# Fitting an antibody to a YolD-like protein

How can an antibody cover exposed hydrophobic side chains while accommodating the charged groups right beside them? The YolD-like protein of Paenibacillus pini poses this problem at a site where helices, strands and loops bring aromatic and aliphatic residues together with glutamate, arginine and lysine. All structures and effects here are predicted; none comes from measurement.

Target sequence: MQNKDSRVKPIIDEQQWQLVEEALGSSFRERVRVTLIIFDPFEDKQLSGVVTTVNTHLKEIKLSYDDDFSWIKFSDILSAYT

Starting antibody Fv: VH: QVQLVQSGAEVKKPGSSVKVSCKASGYTKGFNEMHWVRQAPGQGLEWMGWILINFELTQYNEKFKGRVTITADKSTSTAYMELSSLRSEDTAVYYCARYVDDSLYWGQGTTVTVSS VL: DIQMTQSPSSLSASVGDRVTITCKASQNIDSYLAWYQQKPGKAPKSLISSASTLQSGVPSRFSGSGSGTDFTLTISSLQPEDFATYFCQQSYSDTYTFGQGTKVEIK

Co-folded model of the target and the binder:
Amino acid sequence: MQNKDSRVKPIIDEQQWQLVEEALGSSFRERVRVTLIIFDPFEDKQLSGVVTTVNTHLKEIKLSYDDDFSWIKFSDILSAYT
Amino acid sequence: QVQLVQSGAEVKKPGSSVKVSCKASGYTKGFNEMHWVRQAPGQGLEWMGWILINFELTQYNEKFKGRVTITADKSTSTAYMELSSLRSEDTAVYYCARYVDDSLYWGQGTTVTVSS
Amino acid sequence: DIQMTQSPSSLSASVGDRVTITCKASQNIDSYLAWYQQKPGKAPKSLISSASTLQSGVPSRFSGSGSGTDFTLTISSLQPEDFATYFCQQSYSDTYTFGQGTKVEIK
């Protein structure tokens, strides 16, 4: 079994980035749930919520849940779908 | 590389409107953030606003007091800037610019001349 | 609005001179500061991002420093192609602003 204690962020091609941006934009515009696969040095994470805020200074989106939220760096998003 | 191609030069009369287009080709990882900046002859750079094309989210320089409208067509990767109630002091080169890698990468500019 | 003030507004220099241009922000902008070069009739060209990061293809004689409110662009040995107008620009807030520009002229 391969060691997963420290992983390098995979390279995402242009077409995949276009899909991620469109999914985030659709969630923001239409207030629909989006599912994100997020890079982590140990194991990718999956989160689902609505994009409610975009911070262009910090290049983050706010993913909101029922009674909580997470700030997600755009650069950490590997895939997204609605 | 991202390439920005703007519409051609325009000559306008005072009181009219102008709509400049900016088509992006190529793609980079990050927000699709498009800015508009103008430069009057012999003057500095004046930021007008930005749009996040895929979010249809805009921010404007309040100096223009609702005279500027920035829009986009996501299907063609084209941003538009419309400036209304034109005055002679609006004579300038209008640039679109993509914000990538913490700086702006500029289109070729569109000269707008407002004269009677 | 965050005001960006450049000094000097213009300067005259000879080829080989060390040129220093400063940019002062009206409030803390961390390192969200870029420098641009513009030649007559051309669009601005990015030189430095994030206060000190040299952009691809930009000669190493260009350097940037500073953080907070005070920033410096340095050209270590001025070349003939460096006579241009230089602008700083902040991206700390979502309402961007430019310095008024510094024109570097031949002496």
């Amino acid at each position: 079994m391969q060691n997963k204690d420290s992983r390098v962020k995979p390279i995402i091609d242009e077409q995949q980035w276009q899909l991620v941006e469109e999914a985030l934009g659709s969630s923001f515009r239409e207030r629909v749930r989006v599912t994100l696969i997020i890079f982590d040095p140990f194991e990718d994470k999956q989160l689902s919520g609505v994009v409610t805020t975009v911070n262009t200074h910090l290049k983050e989106i706010k993913l909101s849940y029922d009674d909580d939220f997470s700030w997600i760096k755009f650069s950490d998003i590997l895939s997204a779908y609605t | 590389q991202v390439q920005l191609v703007q519409s051609g030069a325009e000559v306008k009369k005072p009181g009219s409107s102008v709509k400049v287009s900016c088509k992006a080709s190529g793609y980079t990882k990050g927000f699709n953030e498009m800015h508009w900046v103008r430069q009057a002859p012999g003057q500095g750079l004046e930021w007008m606003g930005w749009i996040l094309i895929n979010f249809e989210l805009t921010q404007y320089n309040e100096k223009f007091k609702g005279r500027v409208t920035i829009t986009a067509d996501k299907s063609t990767s084209t941003a538009y800037m419309e400036l209304s109630s034109l005055r002679s002091e609006d004579t300038a080169v209008y640039y679109c610019a993509r914000y990538v890698d913490d700086s702006l990468y500029w289109g070729q500019g569109t000269t707008v001349t407002v004269s009677s | 609005d965050i005001q960006m003030t450049q000094s000097p507004s213009s300067l005259s220099a000879s080829v080989g001179d060390r040129v220093t241009i400063t940019c002062k922000a009206s409030q803390n902008i961390d390192s969200y500061l870029a420098w641009y070069q513009q030649k007559p009739g051309k669009a601005p060209k990015s030189l430095i991002s994030s206060a000190s990061t040299l952009q691809s293809g930009v000669p190493s004689r260009f350097s940037g420093s500073g953080s907070g409110t005070d920033f410096t662009l340095t050209i270590s040995s001025l070349q003939p192609e460096d006579f241009a107008t230089y602008f700083c620009q902040q991206s700390y807030s979502d309402t961007y602003t430019f310095g008024q520009g510094t024109k570097v002229e031949i002496k």

Numbering runs sequentially along each chain, without an antibody scheme. Antibody residues carry VH or VL, and unprefixed residues belong to the target. Each design is made from, and compared with, the best so far, called the reference, which is initially the starting Fv.

## The His57 edge and CDR-H1

The first design carries VL Y32D in CDR-L1, where tyrosine rests against His57 in a target loop. Predicted binding is stronger, and this becomes the reference. The aspartate only grazes His57, while VH Leu57 gains contact with Phe28. A small acid may suit a histidine neighbor, but these contacts do not clearly explain the gain.

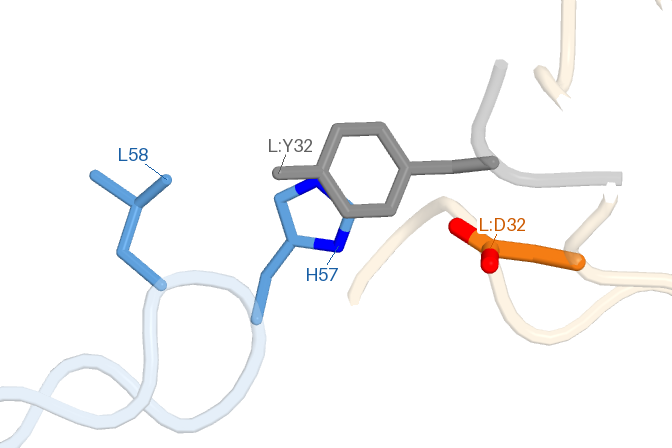
VL Y32D beside His57 and Leu58, with the old side chain gray, the new one orange and target residues blue. Throughout, dashed lines are the polar contacts of just the one model drawn; some don't hold up in repeat predictions, and the text doesn't count them.

VH F31G removes a CDR-H1 ring that lies against Lys59 and Phe74. The design scores below the reference. Glycine merely brushes Glu21, and VH Trp50 replaces VH Leu52 against Thr56. With no side chain here, Phe74 probably loses useful hydrophobic cover.

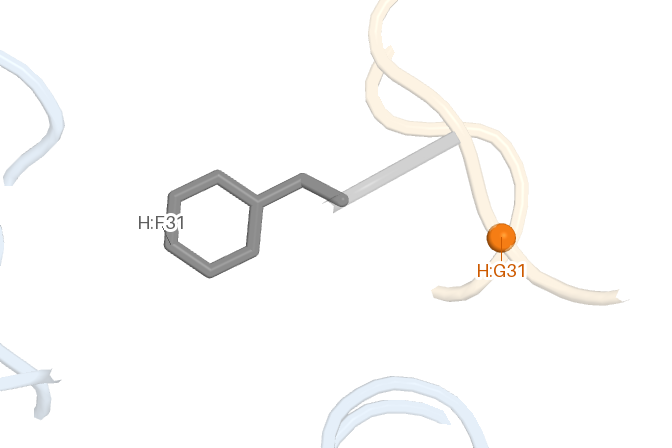
VH F31G, with the old binder overlaid on the new pose and no target residue close enough to draw.

## CDR-H2 between strand and helix

VH Leu52 sits against Val54 and Thr56, and VH L52T shortens it. The mutation is computed to be strongly unfavorable. Threonine hardly reaches Thr56, and VH Leu57 leaves Phe28. Leucine's length and nonpolar tip seem suited to covering the methyl groups of Val54 and Thr56.

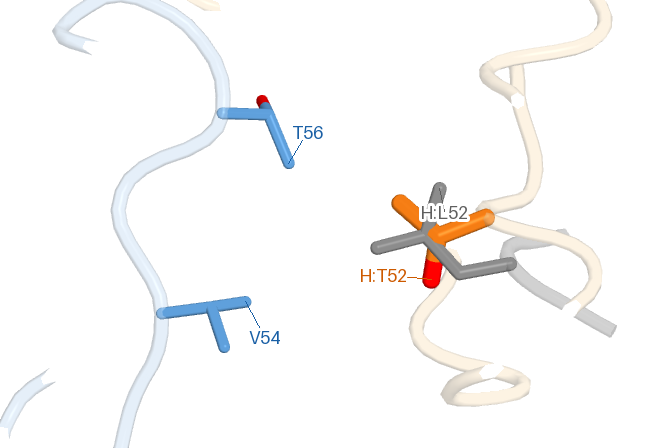
VH L52T with Val54 and Thr56.

The next design combines VH Y27F + F55I + E56D. In the reference, VH Tyr27 contacts Glu14, VH Phe55 covers Leu24, Gly25, Phe28 and Val54, and VH Glu56 lies against Arg29. The combination is predicted to bind much worse. No reliable pose emerges, so the new contacts cannot be read, and no single mutation can be blamed.

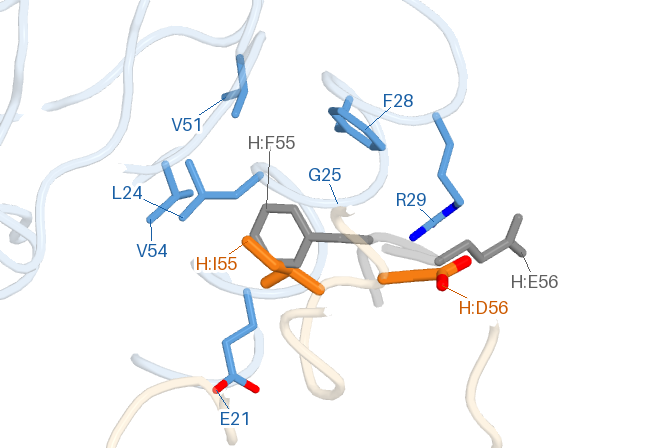
VH F55I + E56D with nearby residues including Leu24, Gly25, Phe28, Arg29 and Val54.

VH F55T alone replaces the ring over Leu24, Gly25, Phe28 and Val54 with a small polar side chain. This design scores far below the reference. The pose shifts: threonine meets Glu21 and makes a backbone hydrogen bond with Arg29, while VH Tyr27 loses Glu14 and VH Leu52 loses Thr56. Because Gly25 has no side chain, the helix probably offers a shallow hollow that a flat ring fills and threonine cannot.

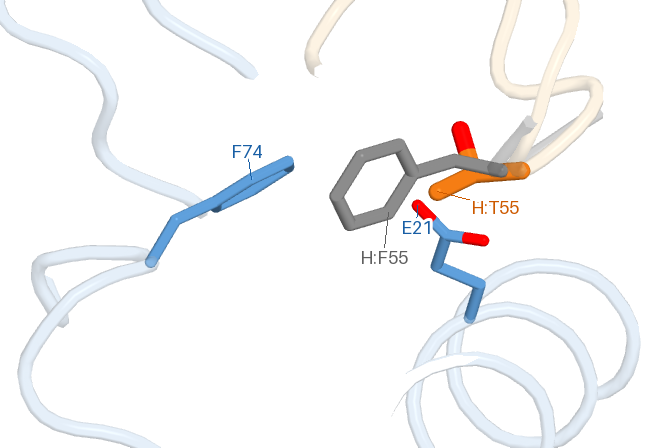
VH F55T with Glu21 and Phe74, the old binder overlaid on the new pose.

Next door, VH Asn54 touches Glu21 and forms a backbone hydrogen bond with Arg29. VH N54Y is predicted to be beneficial and is carried into the reference. Tyrosine preserves both interactions and extends to Glu22. Its ring likely covers the aliphatic stems of the glutamates, while its hydroxyl tolerates their polar surroundings.

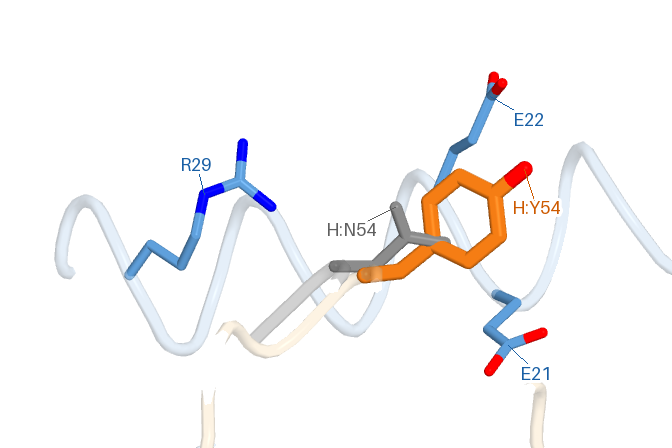
VH N54Y with Glu21, Glu22 and Arg29.

## Around Val54, Glu21 and Phe74

VH L52Q puts an amide in place of the leucine on Val54 and Thr56. Predicted binding is much weaker. Glutamine gives up both contacts and hydrogen-bonds to Glu21, as VH Asn32 now also does, while VH Phe31 loses Lys59. Exposed hydrogen bonds compete with water and apparently cannot repay the lost nonpolar contact.

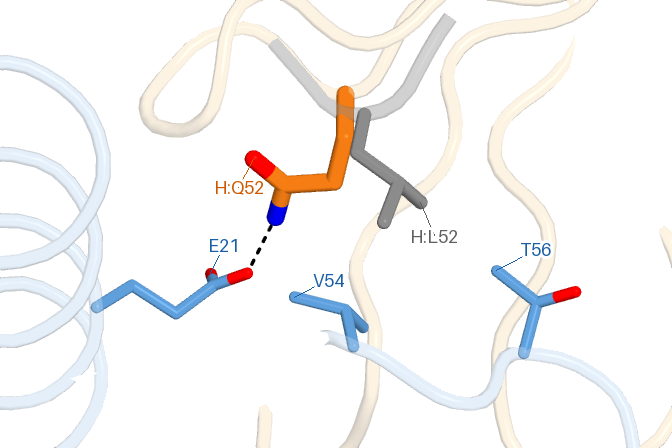
VH L52Q with Glu21, Val54 and Thr56.

In this reference, VH Phe31 touches Val54, Lys59 and Phe74. The design with VH F31H is predicted to bind worse. Histidine retains only Phe74, and VH Lys29 loses Trp17. A flat ring is apparently not enough; the polar imidazole may be a poor match for this largely hydrophobic spot.

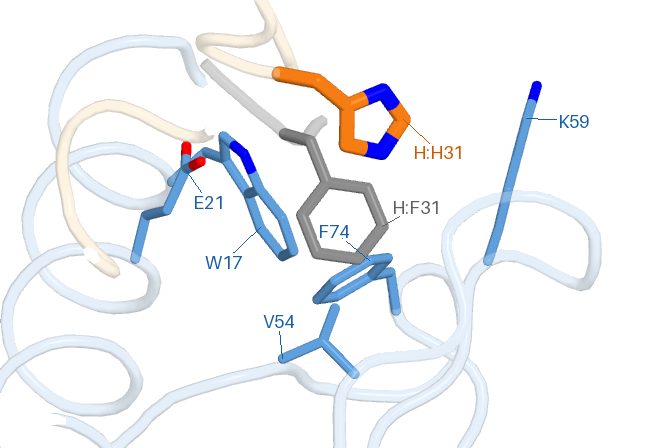
VH F31H with Trp17, Glu21, Val54, Lys59 and Phe74.

VH L52N tries a shorter amide at the leucine that covers Val54 and Thr56. It is predicted to be deleterious. Like glutamine, asparagine trades those contacts for a hydrogen bond to Glu21, again suggesting that nonpolar cover matters more. The contacts do not show why its penalty is smaller.

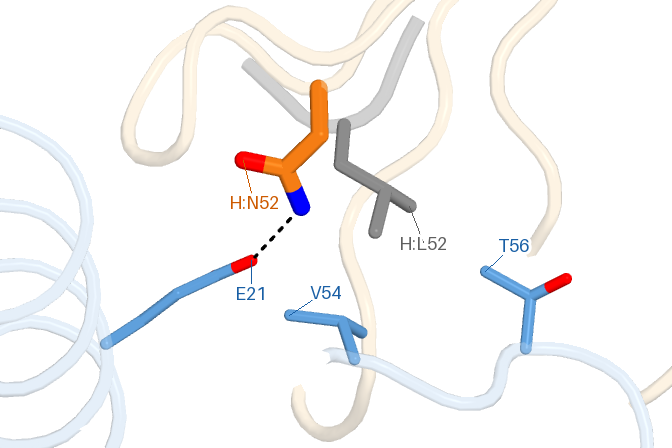
VH L52N with Glu21, Val54 and Thr56.

## CDR-H1 near Trp17

VH Thr28 only skims Glu14 and Trp17. Replacing it through VH T28I is predicted to be neutral, and the reference stays. Isoleucine makes no consistent target contact, although VH Tyr27 gains Trp17 and VH Asn32 hydrogen-bonds to Glu21. This position probably lies too far out for added hydrophobicity to count.

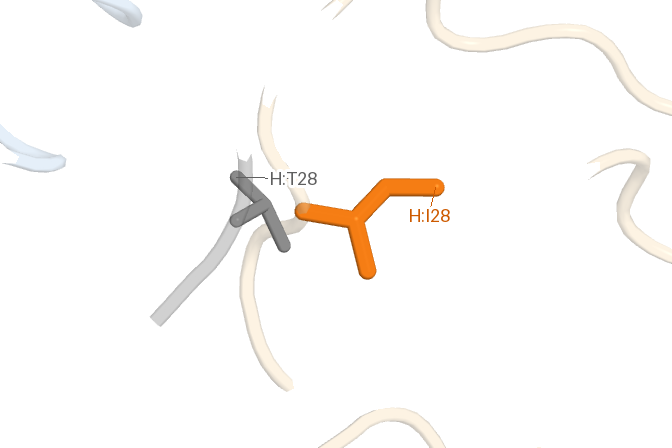
VH T28I, with no target residue close enough to draw.

## CDR-H2 and its neighbors

VH F55M offers a flexible, nonpolar substitute for the ring on Leu24, Gly25, Phe28 and Val54. The design is predicted to bind far worse. Methionine keeps all of these except Phe28, reaches Glu21 and Phe74, and makes a backbone hydrogen bond with Arg29, while VH Tyr54 loses its own. Together with threonine, this suggests that the patch needs an aromatic shape that reaches Phe28, and that hydrophobicity alone is insufficient.

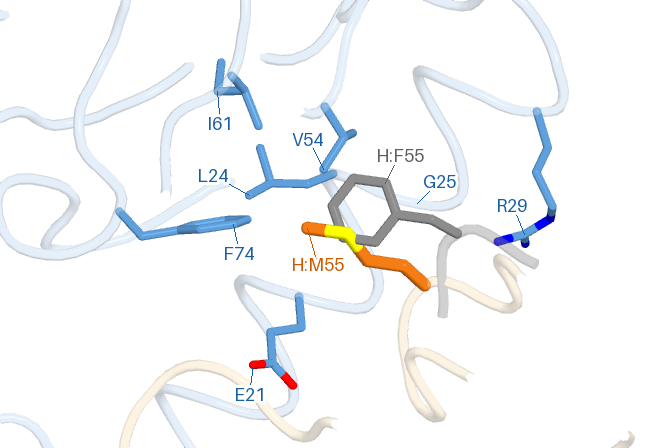
VH F55M with nearby residues including Glu21, Leu24, Gly25, Arg29, Val54 and Phe74.

Another design joins VH E33G + L52R with VL Y92L. Beforehand, VH Glu33 has no persistent target contact, VH Leu52 covers Val54 and Thr56, and VL Tyr92 brushes His57. The set is computed to be highly unfavorable, and the complex cannot be placed with confidence. A charge replacing the leucine would fit the earlier losses there, but the other mutations may contribute.

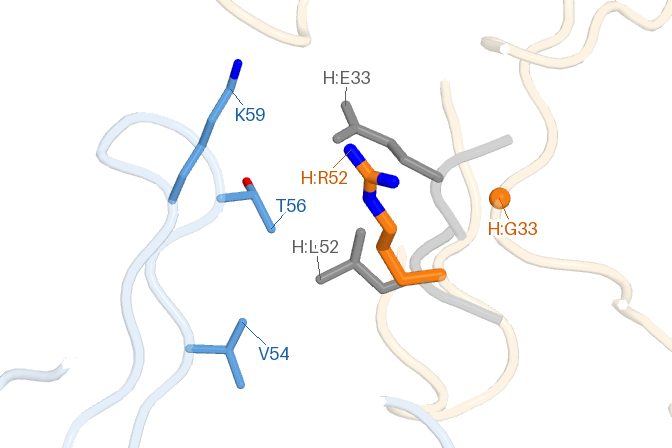
VH L52R + E33G with Val54, Thr56 and Lys59.

## Along the Trp17 to Arg29 helix

VH G30K adds a long, charged side chain where glycine lightly touches Trp17, Glu21 and Phe74. Predicted binding is weaker. Lysine only grazes Glu21, forming no salt bridge, and VH Phe31 loses Val54 and Lys59. The added bulk may disturb how CDR-H1 sits.

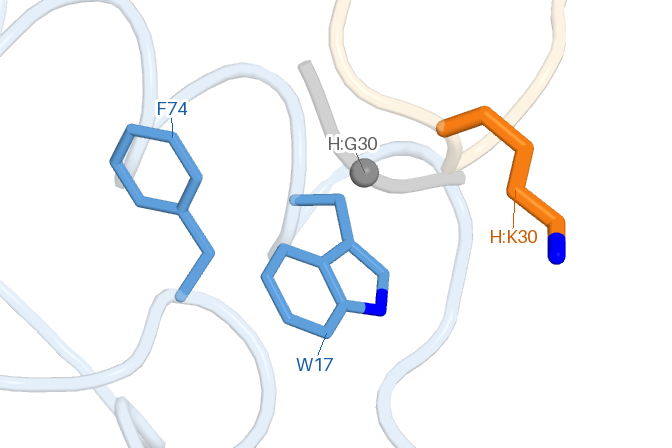
VH G30K with Trp17 and Phe74.

VH E56R reverses the charge of the glutamate lying against Arg29. The result scores below the reference. Arginine still touches Arg29, but now two positive groups sit close together, and their repulsion is the likely cost.

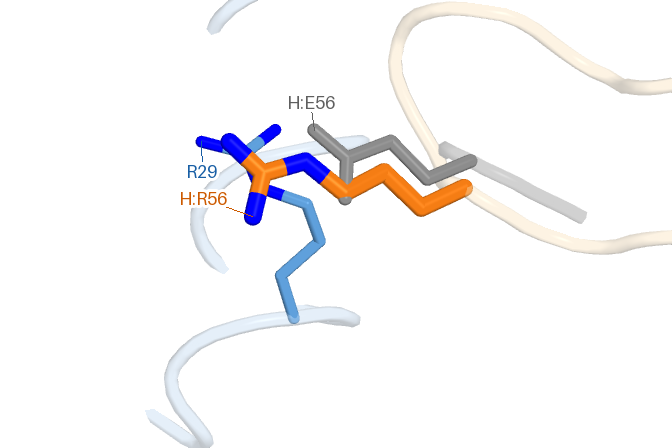
VH E56R with Arg29.

VH T28V + G30S + F31L remodels CDR-H1. Of the old residues, VH Thr28 skims Glu14 and Trp17, VH Gly30 skims Trp17, Glu21 and Phe74, and VH Phe31 contacts Val54, Lys59 and Phe74. The design scores above the reference and replaces it. Valine remains peripheral, serine makes a backbone hydrogen bond with Trp17, and leucine lies against Glu21 and Phe74. VH Asn32 also contacts and hydrogen-bonds to Glu21, though it does so in some less favorable designs too. The loop may fit the helix more closely while keeping Phe74 covered, but no mutation can be credited individually.

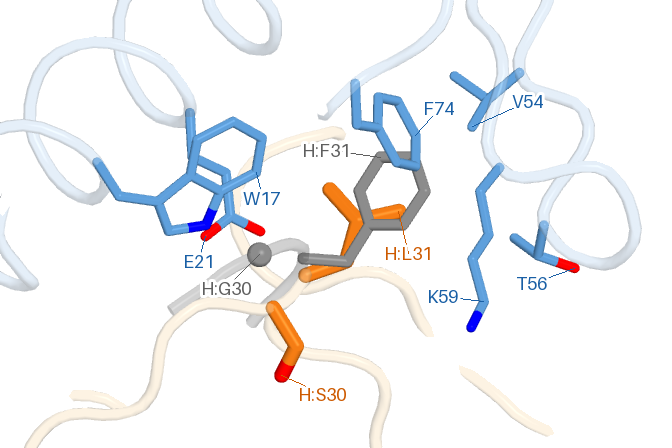
VH F31L + G30S with nearby residues including Trp17, Glu21 and Phe74.

## The whole interface

The best design carries VL Y32D and VH T28V + G30S + F31L + N54Y. It is predicted to bind far better than the starting Fv, with a confidently modelled interface.

Its sequence: VH: QVQLVQSGAEVKKPGSSVKVSCKASGYVKSLNEMHWVRQAPGQGLEWMGWILIYFELTQYNEKFKGRVTITADKSTSTAYMELSSLRSEDTAVYYCARYVDDSLYWGQGTTVTVSS VL: DIQMTQSPSSLSASVGDRVTITCKASQNIDSDLAWYQQKPGKAPKSLISSASTLQSGVPSRFSGSGSGTDFTLTISSLQPEDFATYFCQQSYSDTYTFGQGTKVEIK

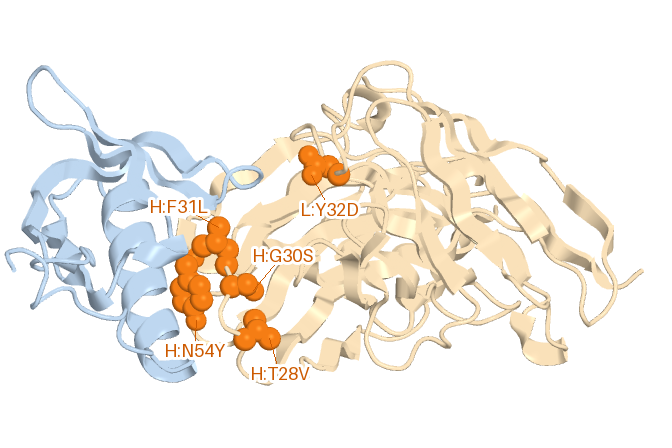
The final complex, with the target pale blue, the binder pale orange and side chains that differ from the start as orange spheres.

The predictions favor a hydrophobic center in CDR-H2: phenylalanine at VH 55 over Leu24, Gly25, Phe28 and Val54, and leucine at VH 52 over Val54 and Thr56. Tyrosine at VH 54 spans Glu21 and Glu22 and, in the best design, hydrogen-bonds to Gln18. In CDR-H1, they favor a sizable nonpolar side chain at VH 31 against Phe74 and a small residue at VH 30 near Trp17, with leucine and serine supported only as part of a combination.

At the rim, the modelled preference is for acids: VH Glu56 beside Arg29, and VL Asp32, which in the best design hydrogen-bonds to His57. VH Asp102 forms a salt bridge with Lys59, though no design tests its value.

The predictions argue against polar replacements at VH 52, losing the ring at VH 55, glycine or histidine at VH 31, lysine at VH 30, and a positive charge at VH 56. In these models, the target rewards polar contacts only while its hydrophobic surface stays covered.